The target is acylphosphatase: MEKQCSKFIVSGHVQGVGFCYHTSHQGLKLGLTGYAKNLNNGDVEVVACGTPERLEELYLWLQEGPKTASVRQVRRLSSELEHDYQGFEIL

The starting binder is a nanobody, numbered sequentially along its chain: EVQLVESGGGLVQPGGSLTLSCAASGFTFSEYNMAWYRQAPGKKRELVAFISVRGNIIYMDSVKGRFTISRDNAKNSVYLQMNSLRAEDTAVYYCAARERGSPPDSWGQGTLVTVSS

This is the structural model for those sequences.
């Protein structure tokens, strides 16, 4: 399986509720690298790299997020970015 | 004991419709995400539709607009309405309960859907 990167834009009540922390933890548990970043518009940007199967599992997890968050929508963008991340950071 | 029992499969002509049901017991249904998977002969089991505890829904691309997943927490049930069926939809369909961030560890026995002339 080839390594891919995907970008997800998560909207809802997702800032100030530990979302980036829990997302980075889930990403590392799945063996993914990348980052989670709070955006100025209140969304969270998540970039993750790994196998398609592991990316799918993160995508499904993001639909619910941690119990403290209320995810309204997760938009998955095309996976054209190739980047080597060290770990799964919070930016 | 966790139990998932699928029903509603059968033989149907292309363009037809079926409604699959899954009755769940042995766990707190309202706290689990639910999904339908399918497995055609010689292929890997694949996700068809997913519904979270909060009602967020995902479909595989090939079934978008044709299939509808829903859940009824009062009846501990999840449903898959399948419309405009195609030969490629032929498979055994499985209901699954999904814990957060984990692949399913509980499966039903499956219900066969055959789409053929």
């Amino acid at each position: 399986m080839e390594k891919q990167c995907s970008k997800f834009i998560v909207s809802g009540h997702v800032q100030g509720v530990g979302f980036c922390y829990h997302t980075s933890h889930q990403g590392l548990k799945l063996g993914l690298t990348g980052y989670a970043k709070n955006l100025n518009n209140g969304d969270v940007e998540v970039v993750a790299c790994g196998t398609p199967e592991r990316l799918e599992e993160l995508y499904l997890w993001l639909q619910e997020g941690p119990k403290t968050a209320s995810v309204r929508q997760v938009r998955r963008l095309s996976s054209e970015l190739e980047h080597d991340y060290q770990g799964f950071e919070i930016l | 004991e966790v139990q998932l029992v699928e029903s509603g499969g059968g033989l149907v002509q292309p363009g037809g419709s079926l409604t699959l049901s899954c009755a769940a017991s042995g766990f707190t249904f309202s706290e689990y995400n639910m999904a339908w998977y399918r497995q055609a002969p010689g292929k890997k089991r694949e996700l068809v539709a997913f519904i979270s505890v909060r009602g967020n829904i995902i479909y595989m691309d090939s079934v978008k607009g044709r299939f509808t997943i829903s859940r009824d927490n009062a009846k501990n049930s999840v449903y898959l309405q399948m419309n405009s069926l195609r030969a490629e939809d032929t498979a055994v369909y499985y209901c699954a309960a999904r814990e957060r961030g984990s692949p399913p560890d509980s499966w039903g026995q499956g219900t066969l859907v055959t789409v053929s002339s």

All structures and binding effects here are computed, not measured, and may be mistaken.

Q: F50Y/R100Q changes the binder's CDR2 and CDR3 loops. The starting design has no reliable pose, so the old residues' contacts are unknown. Does the pair leave predicted affinity intact?

A: No, predicted affinity drops. Adding a hydroxyl and removing a positive charge still yields no reliable pose, so contacts cannot explain the loss. The start remains the running best.

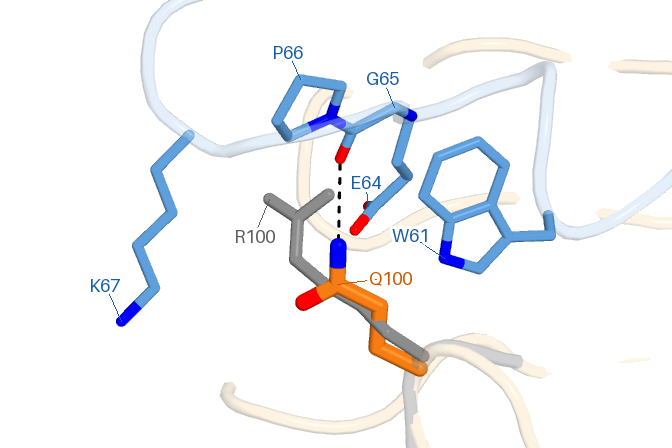
R100Q near target W61, E64, G65, P66 and K67, with the old side chain gray, the new one orange and target residues blue. These views use one predicted model apiece and draw its polar contacts as dashes; some don't hold up in repeat predictions, and the text doesn't count them.

Q: I58V trims one carbon from a CDR2 residue whose contacts are also unknown. Which way does predicted binding move, if at all?

A: Upward: predicted binding improves, and I58V is carried forward. The model now settles on a pose, with V58 against Y59, L60 and Q63 of a target helix. Valine may fit this largely hydrophobic patch more easily than the longer isoleucine.

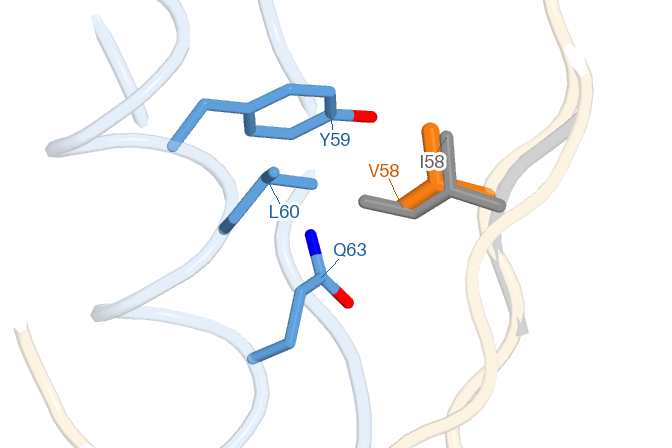
I58V beside target Y59, L60 and Q63.

Q: In CDR3, R98 forms a salt bridge with target E57. Tighter or looser binding after R98L?

A: Looser, the model predicts. Leucine only grazes target L60 and has no charge to offer E57. Target E64 also trades a hydrogen bond with binder N33 for packing and a salt bridge with binder R54. That new bridge apparently cannot make up for the one lost.

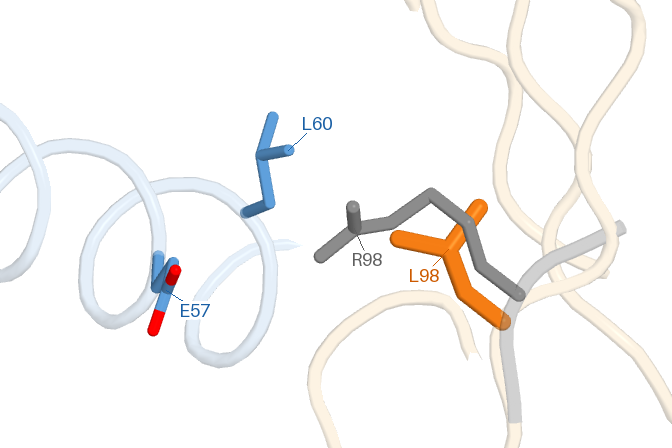
R98L beside target E57 and L60.

Q: N56, in CDR2, hydrogen-bonds to the backbone of target Q63 and V71 and rests against Q63. Does predicted affinity survive N56Y?

A: No, predicted affinity falls sharply, and the binder can no longer be placed with confidence. Asparagine's small amide can both donate and accept hydrogen bonds, which suits exposed backbone. A tyrosine ring is probably too bulky to take its place.

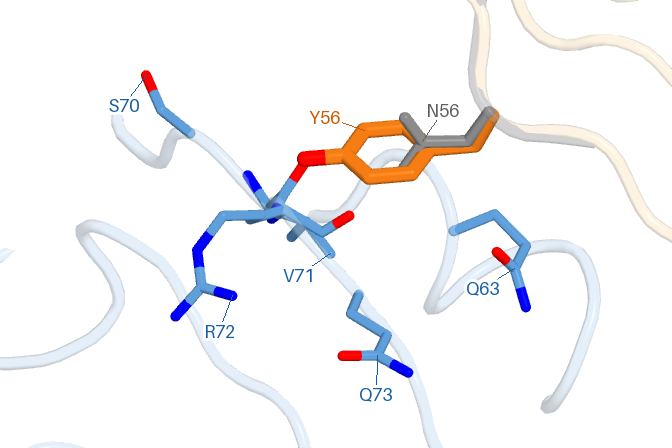
N56Y laid onto the earlier design's pose, near target Q63, S70, V71, R72 and Q73.

Q: R54N/R98M replaces two binder arginines: R54 in CDR2, which brushes target S70, and R98, which pairs with target E57. In which direction does binding go, if either?

A: Downward: predicted binding deteriorates. N54 makes only faint contact with target E64, as does M98 with target L60. Neither edit is tested alone, but the echo of R98L points to the missing salt bridge.

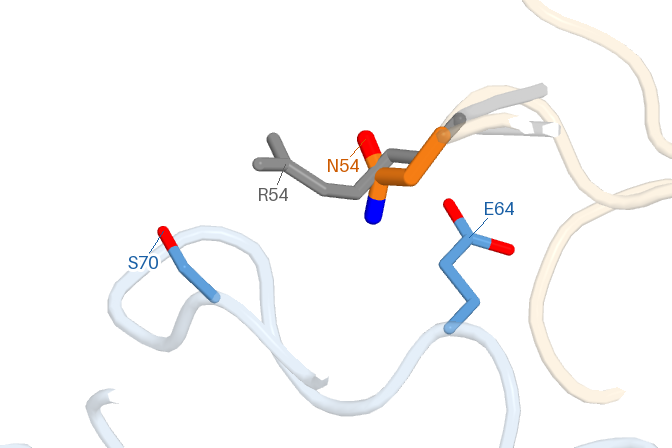
R54N near target E64 and S70.

Q: Binder F50 lies against target L60 and Q63, while S102 in CDR3 just reaches target E57. Tighter or looser after F50R/S102R?

A: Much looser in the prediction, with no dependable pose. Burying a charge where a phenyl ring covered a leucine would be costly, which makes F50R a plausible cause, though S102R could contribute.

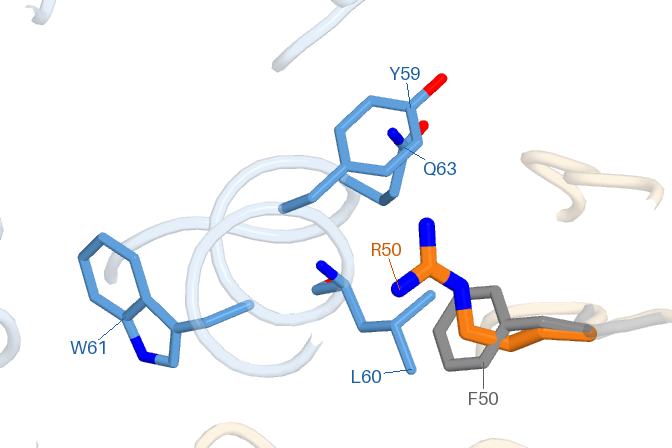
F50R laid onto the earlier design's pose, among target Y59, L60, W61 and Q63.

Q: N33, in CDR1, hydrogen-bonds to target E64, and binder R98 has its bridge to target E57. Does N33G/R98T leave affinity intact?

A: No, computed affinity drops. G33 scarcely meets E64, and T98 has no lasting target contact. Binder S52 and V53 gain contacts with E64, but binder R100 gives up its salt bridge and packing there to lean on target W61, and binder G101 loses its hydrogen bond to target Q26. Losing the charge at 98 again seems a likely cost, although the two edits cannot be separated here.

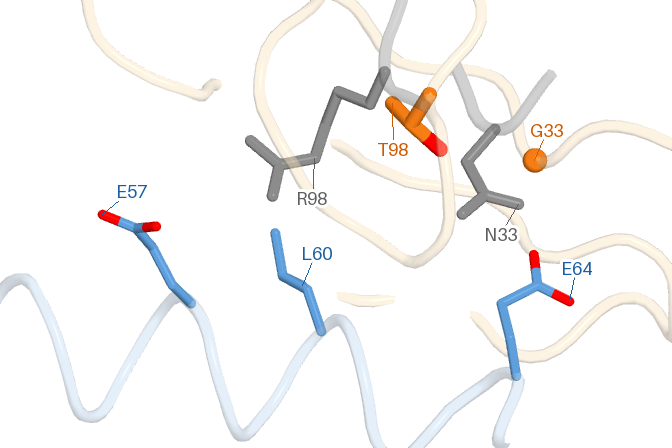
N33G/R98T with target E57, L60 and E64.

Q: F50L/N56I alters both the CDR2 ring covering target L60 and Q63 and the amide bonded to the backbone of target Q63 and V71. What is the direction of any change?

A: Steeply downward: predicted binding deteriorates, and no trustworthy pose remains. Isoleucine's side chain cannot form hydrogen bonds, so the result fits a need for asparagine at 56. Losing the ring at 50 may add to the damage.

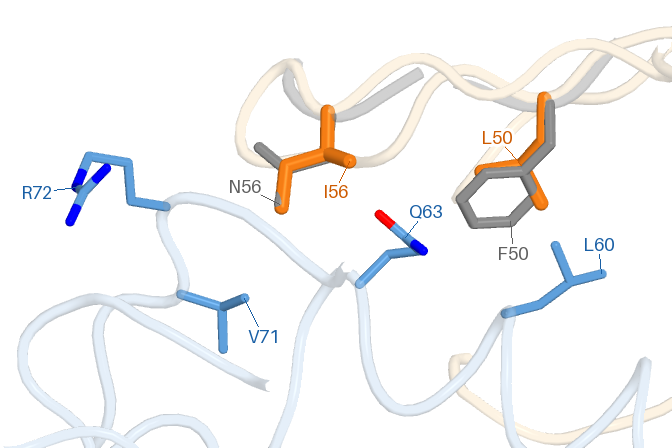
F50L/N56I laid onto the earlier design's pose, with target L60, Q63, V71 and R72.

Q: G55 in CDR2 makes no consistent target contact, and P103 in CDR3 only skims target E57. Tighter or looser after G55R/P103L?

A: Neither, really: predicted binding is about the same, and the running best still carries only I58V. R55 finds no steady partner, while L103 settles against E57. Binder S52 and R54 gain hydrogen bonds to target E64, but binder N33 and G101 lose theirs to target E64 and Q26, and binder N56 stops packing against target Q63. The gains and losses may simply cancel.

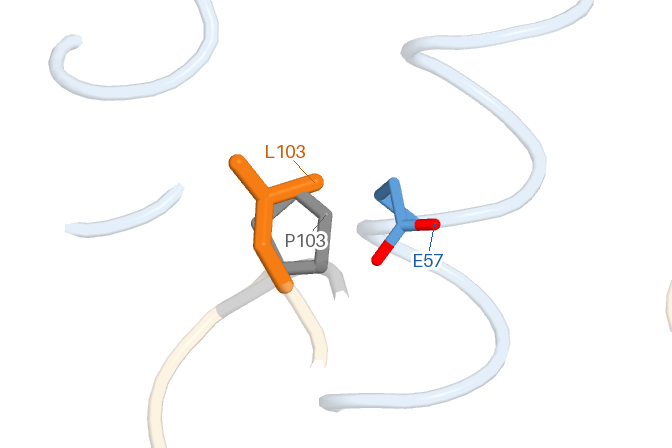
P103L beside target E57.

Q: Binder F50 covers target L60 and Q63. Binder R100 packs and forms a salt bridge with target E64, and hydrogen-bonds to the backbone of target G65. Is affinity preserved with F50I/R100V?

A: No, predicted affinity drops, and the binder docks differently. I50 keeps only L60, while V100 sits against target L30 and bonds through its backbone to target K29. Arginine's long polar reach may help hold the earlier orientation, though either edit could drive the shift.

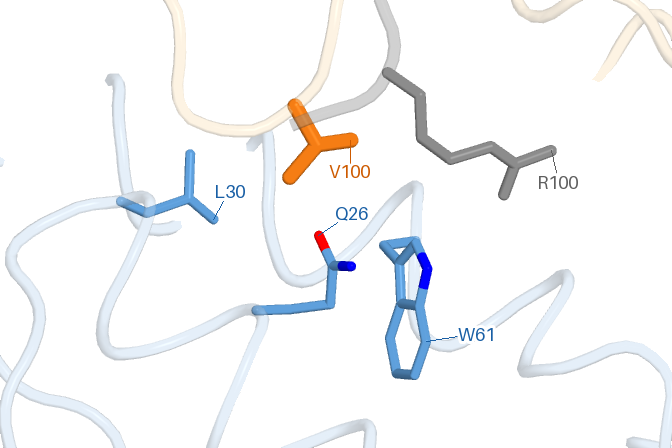
R100V near target Q26, L30 and W61, with the old binder laid onto the new pose.

Q: V53, in CDR2, rests against target E64. For the V53H variant, which way does binding shift, if at all?

A: There is no clear predicted shift, and the edit is not kept. Histidine retains the packing and adds a hydrogen bond to E64. That bond may only repay the cost of pulling water off a larger, more polar side chain.

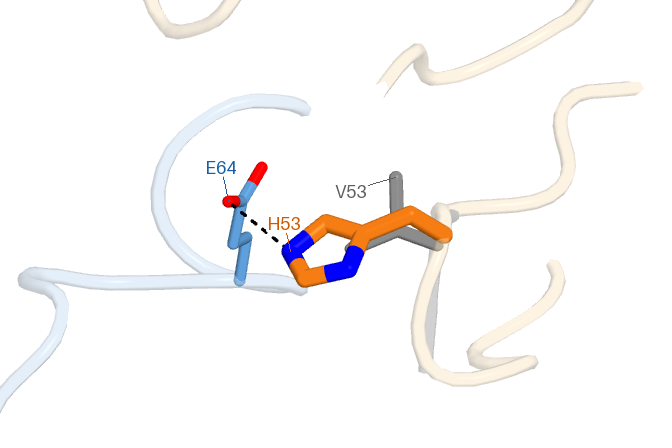
V53H beside target E64.

Q: R98K/P103L changes two CDR3 residues, the arginine that bridges to target E57 and the proline that lightly touches it. Tighter or looser?

A: Tighter, by prediction, and both edits join the running best. K98 keeps the salt bridge, unlike leucine, methionine or threonine, and L103 now meets target L30. Binder framework residue Y37 gains a hydrogen bond to E57, and binder S52 and R54 gain bonds to target E64, while binder N33, N56 and R100 each give up a contact. Keeping the charge while pairing two leucines is a plausible benefit, but neither edit can claim it alone.

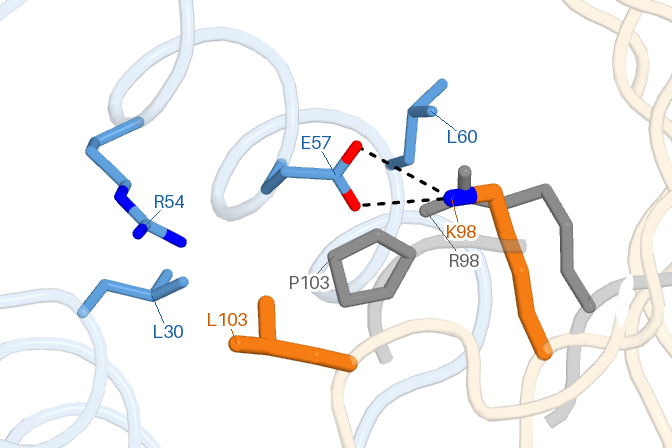
R98K/P103L with the target's L30, R54, E57 and L60.

Q: Binder N33 now barely reaches target E64, while binder V53 packs against it and bonds to it through the backbone. Does N33G/V53T leave affinity unchanged?

A: No, predicted affinity actually increases, and both edits are kept. T53 holds valine's contacts and adds a hydrogen bond to E64, while G33 remains marginal. Binder R54 moves from E64 to target S70. Threonine offers a hydroxyl in a valine-sized package, which may suit this spot better than histidine, though N33G could share the credit.

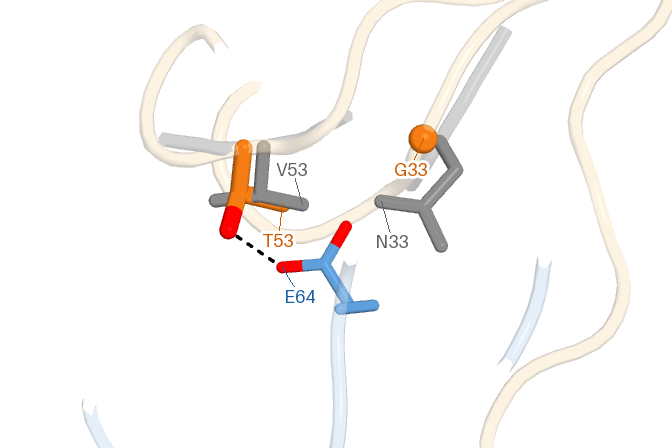
N33G/V53T around target E64.

Q: P104, in CDR3, has no stable contact with the target. In which direction, if any, does P104R take binding?

A: Upward: modelled binding improves, and the edit is carried forward. R104 has no stable contact either, so its own contacts do not explain the gain. Elsewhere, binder K98 now packs against target L60, and binder R100 gains packing with target P66 and a hydrogen bond to the backbone of target E64. Removing a rigid proline may let the loop seat better.

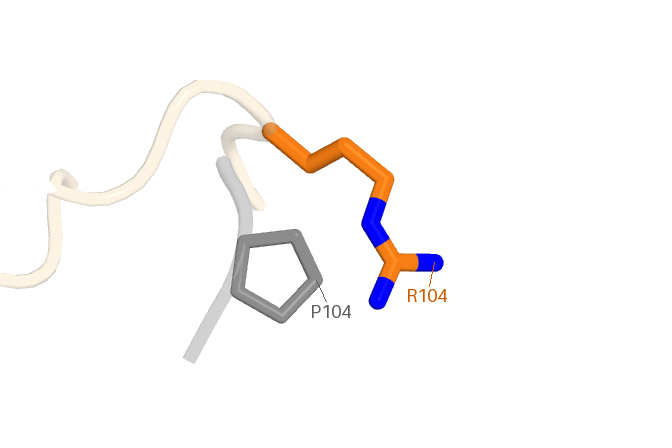
P104R, with the old binder laid onto the new pose and no target residue close enough to draw.

Q: Binder T53 holds target E64 through packing and both backbone and side-chain hydrogen bonds. Tighter or looser after T53Y?

A: Far looser, the model predicts. Y53 keeps the packing but loses both bonds. Binder G33, F50 and N56 pick up contacts, yet in CDR3, R100 leaves target P66 and G101 loses its bonds to target Q26 and K29. Since valine and histidine were tolerated, tyrosine's greater size is the likely problem, perhaps nudging CDR3 out of place.

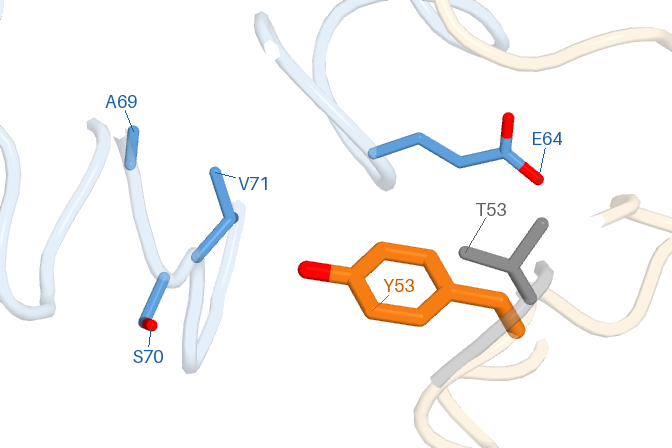
T53Y near target E64, A69, S70 and V71.

Q: Binder N56 still hydrogen-bonds to the backbone of target Q63 and V71. Does affinity hold with N56W?

A: No, predicted affinity plunges, and no reliable pose emerges. As with tyrosine and isoleucine, a more hydrophobic side chain of a different shape probably cannot reproduce the amide's close fit to the backbone.

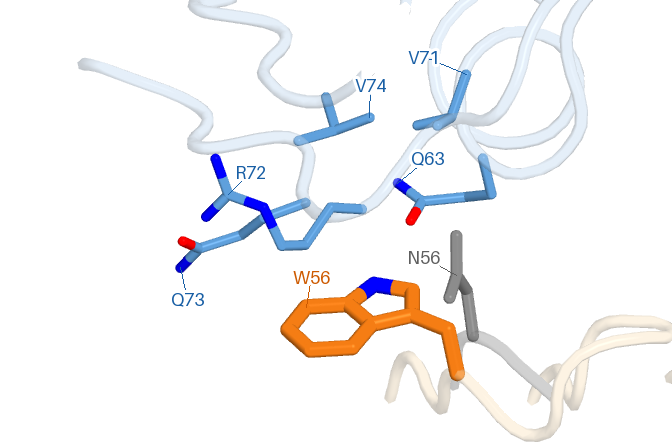
N56W near target Q63, V71, R72, Q73 and V74.

The best design overall carries N33G/V53T/I58V/R98K/P103L/P104R. It has a confidently modelled interface and is predicted to bind far better than the start.

Its sequence is: EVQLVESGGGLVQPGGSLTLSCAASGFTFSEYGMAWYRQAPGKKRELVAFISTRGNIVYMDSVKGRFTISRDNAKNSVYLQMNSLRAEDTAVYYCAAKERGSLRDSWGQGTLVTVSS

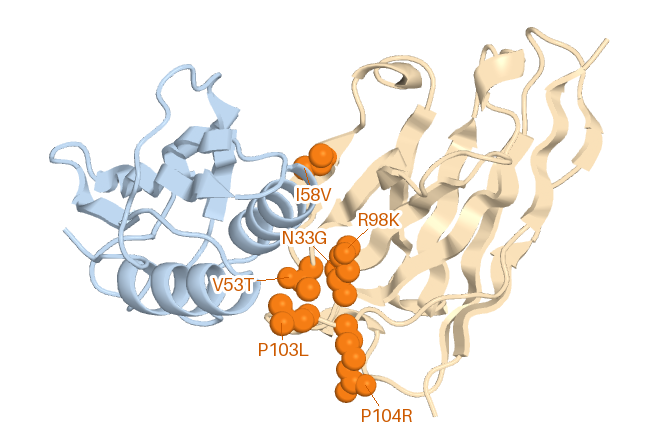
The final complex, with the target pale blue, the binder pale orange and side chains that differ from the start as orange spheres.

So what does this target want? The predictions favor hydrophobic cover over target Y59, L60 and Q63, supplied by binder F50 and a compact V58, with framework L47 alongside. They also favor polar partners for the target's glutamates: binder K44 for E53, binder Y37 and a positive charge at 98 for E57, and binder S52, T53 and R100 around E64. A small amide at binder 56 suits the target backbone at Q63 and V71. In CDR3, the G101 backbone and a leucine at 103 engage target Q26, K29 and L30, and arginine is preferred to proline at 104.

The predictions argue against uncharged side chains at binder 98, tyrosine at 53, and aromatic or hydrophobic replacements for N56. Replacing binder F50 or R100 also fares poorly, though those edits appear only in pairs, so the evidence is less direct.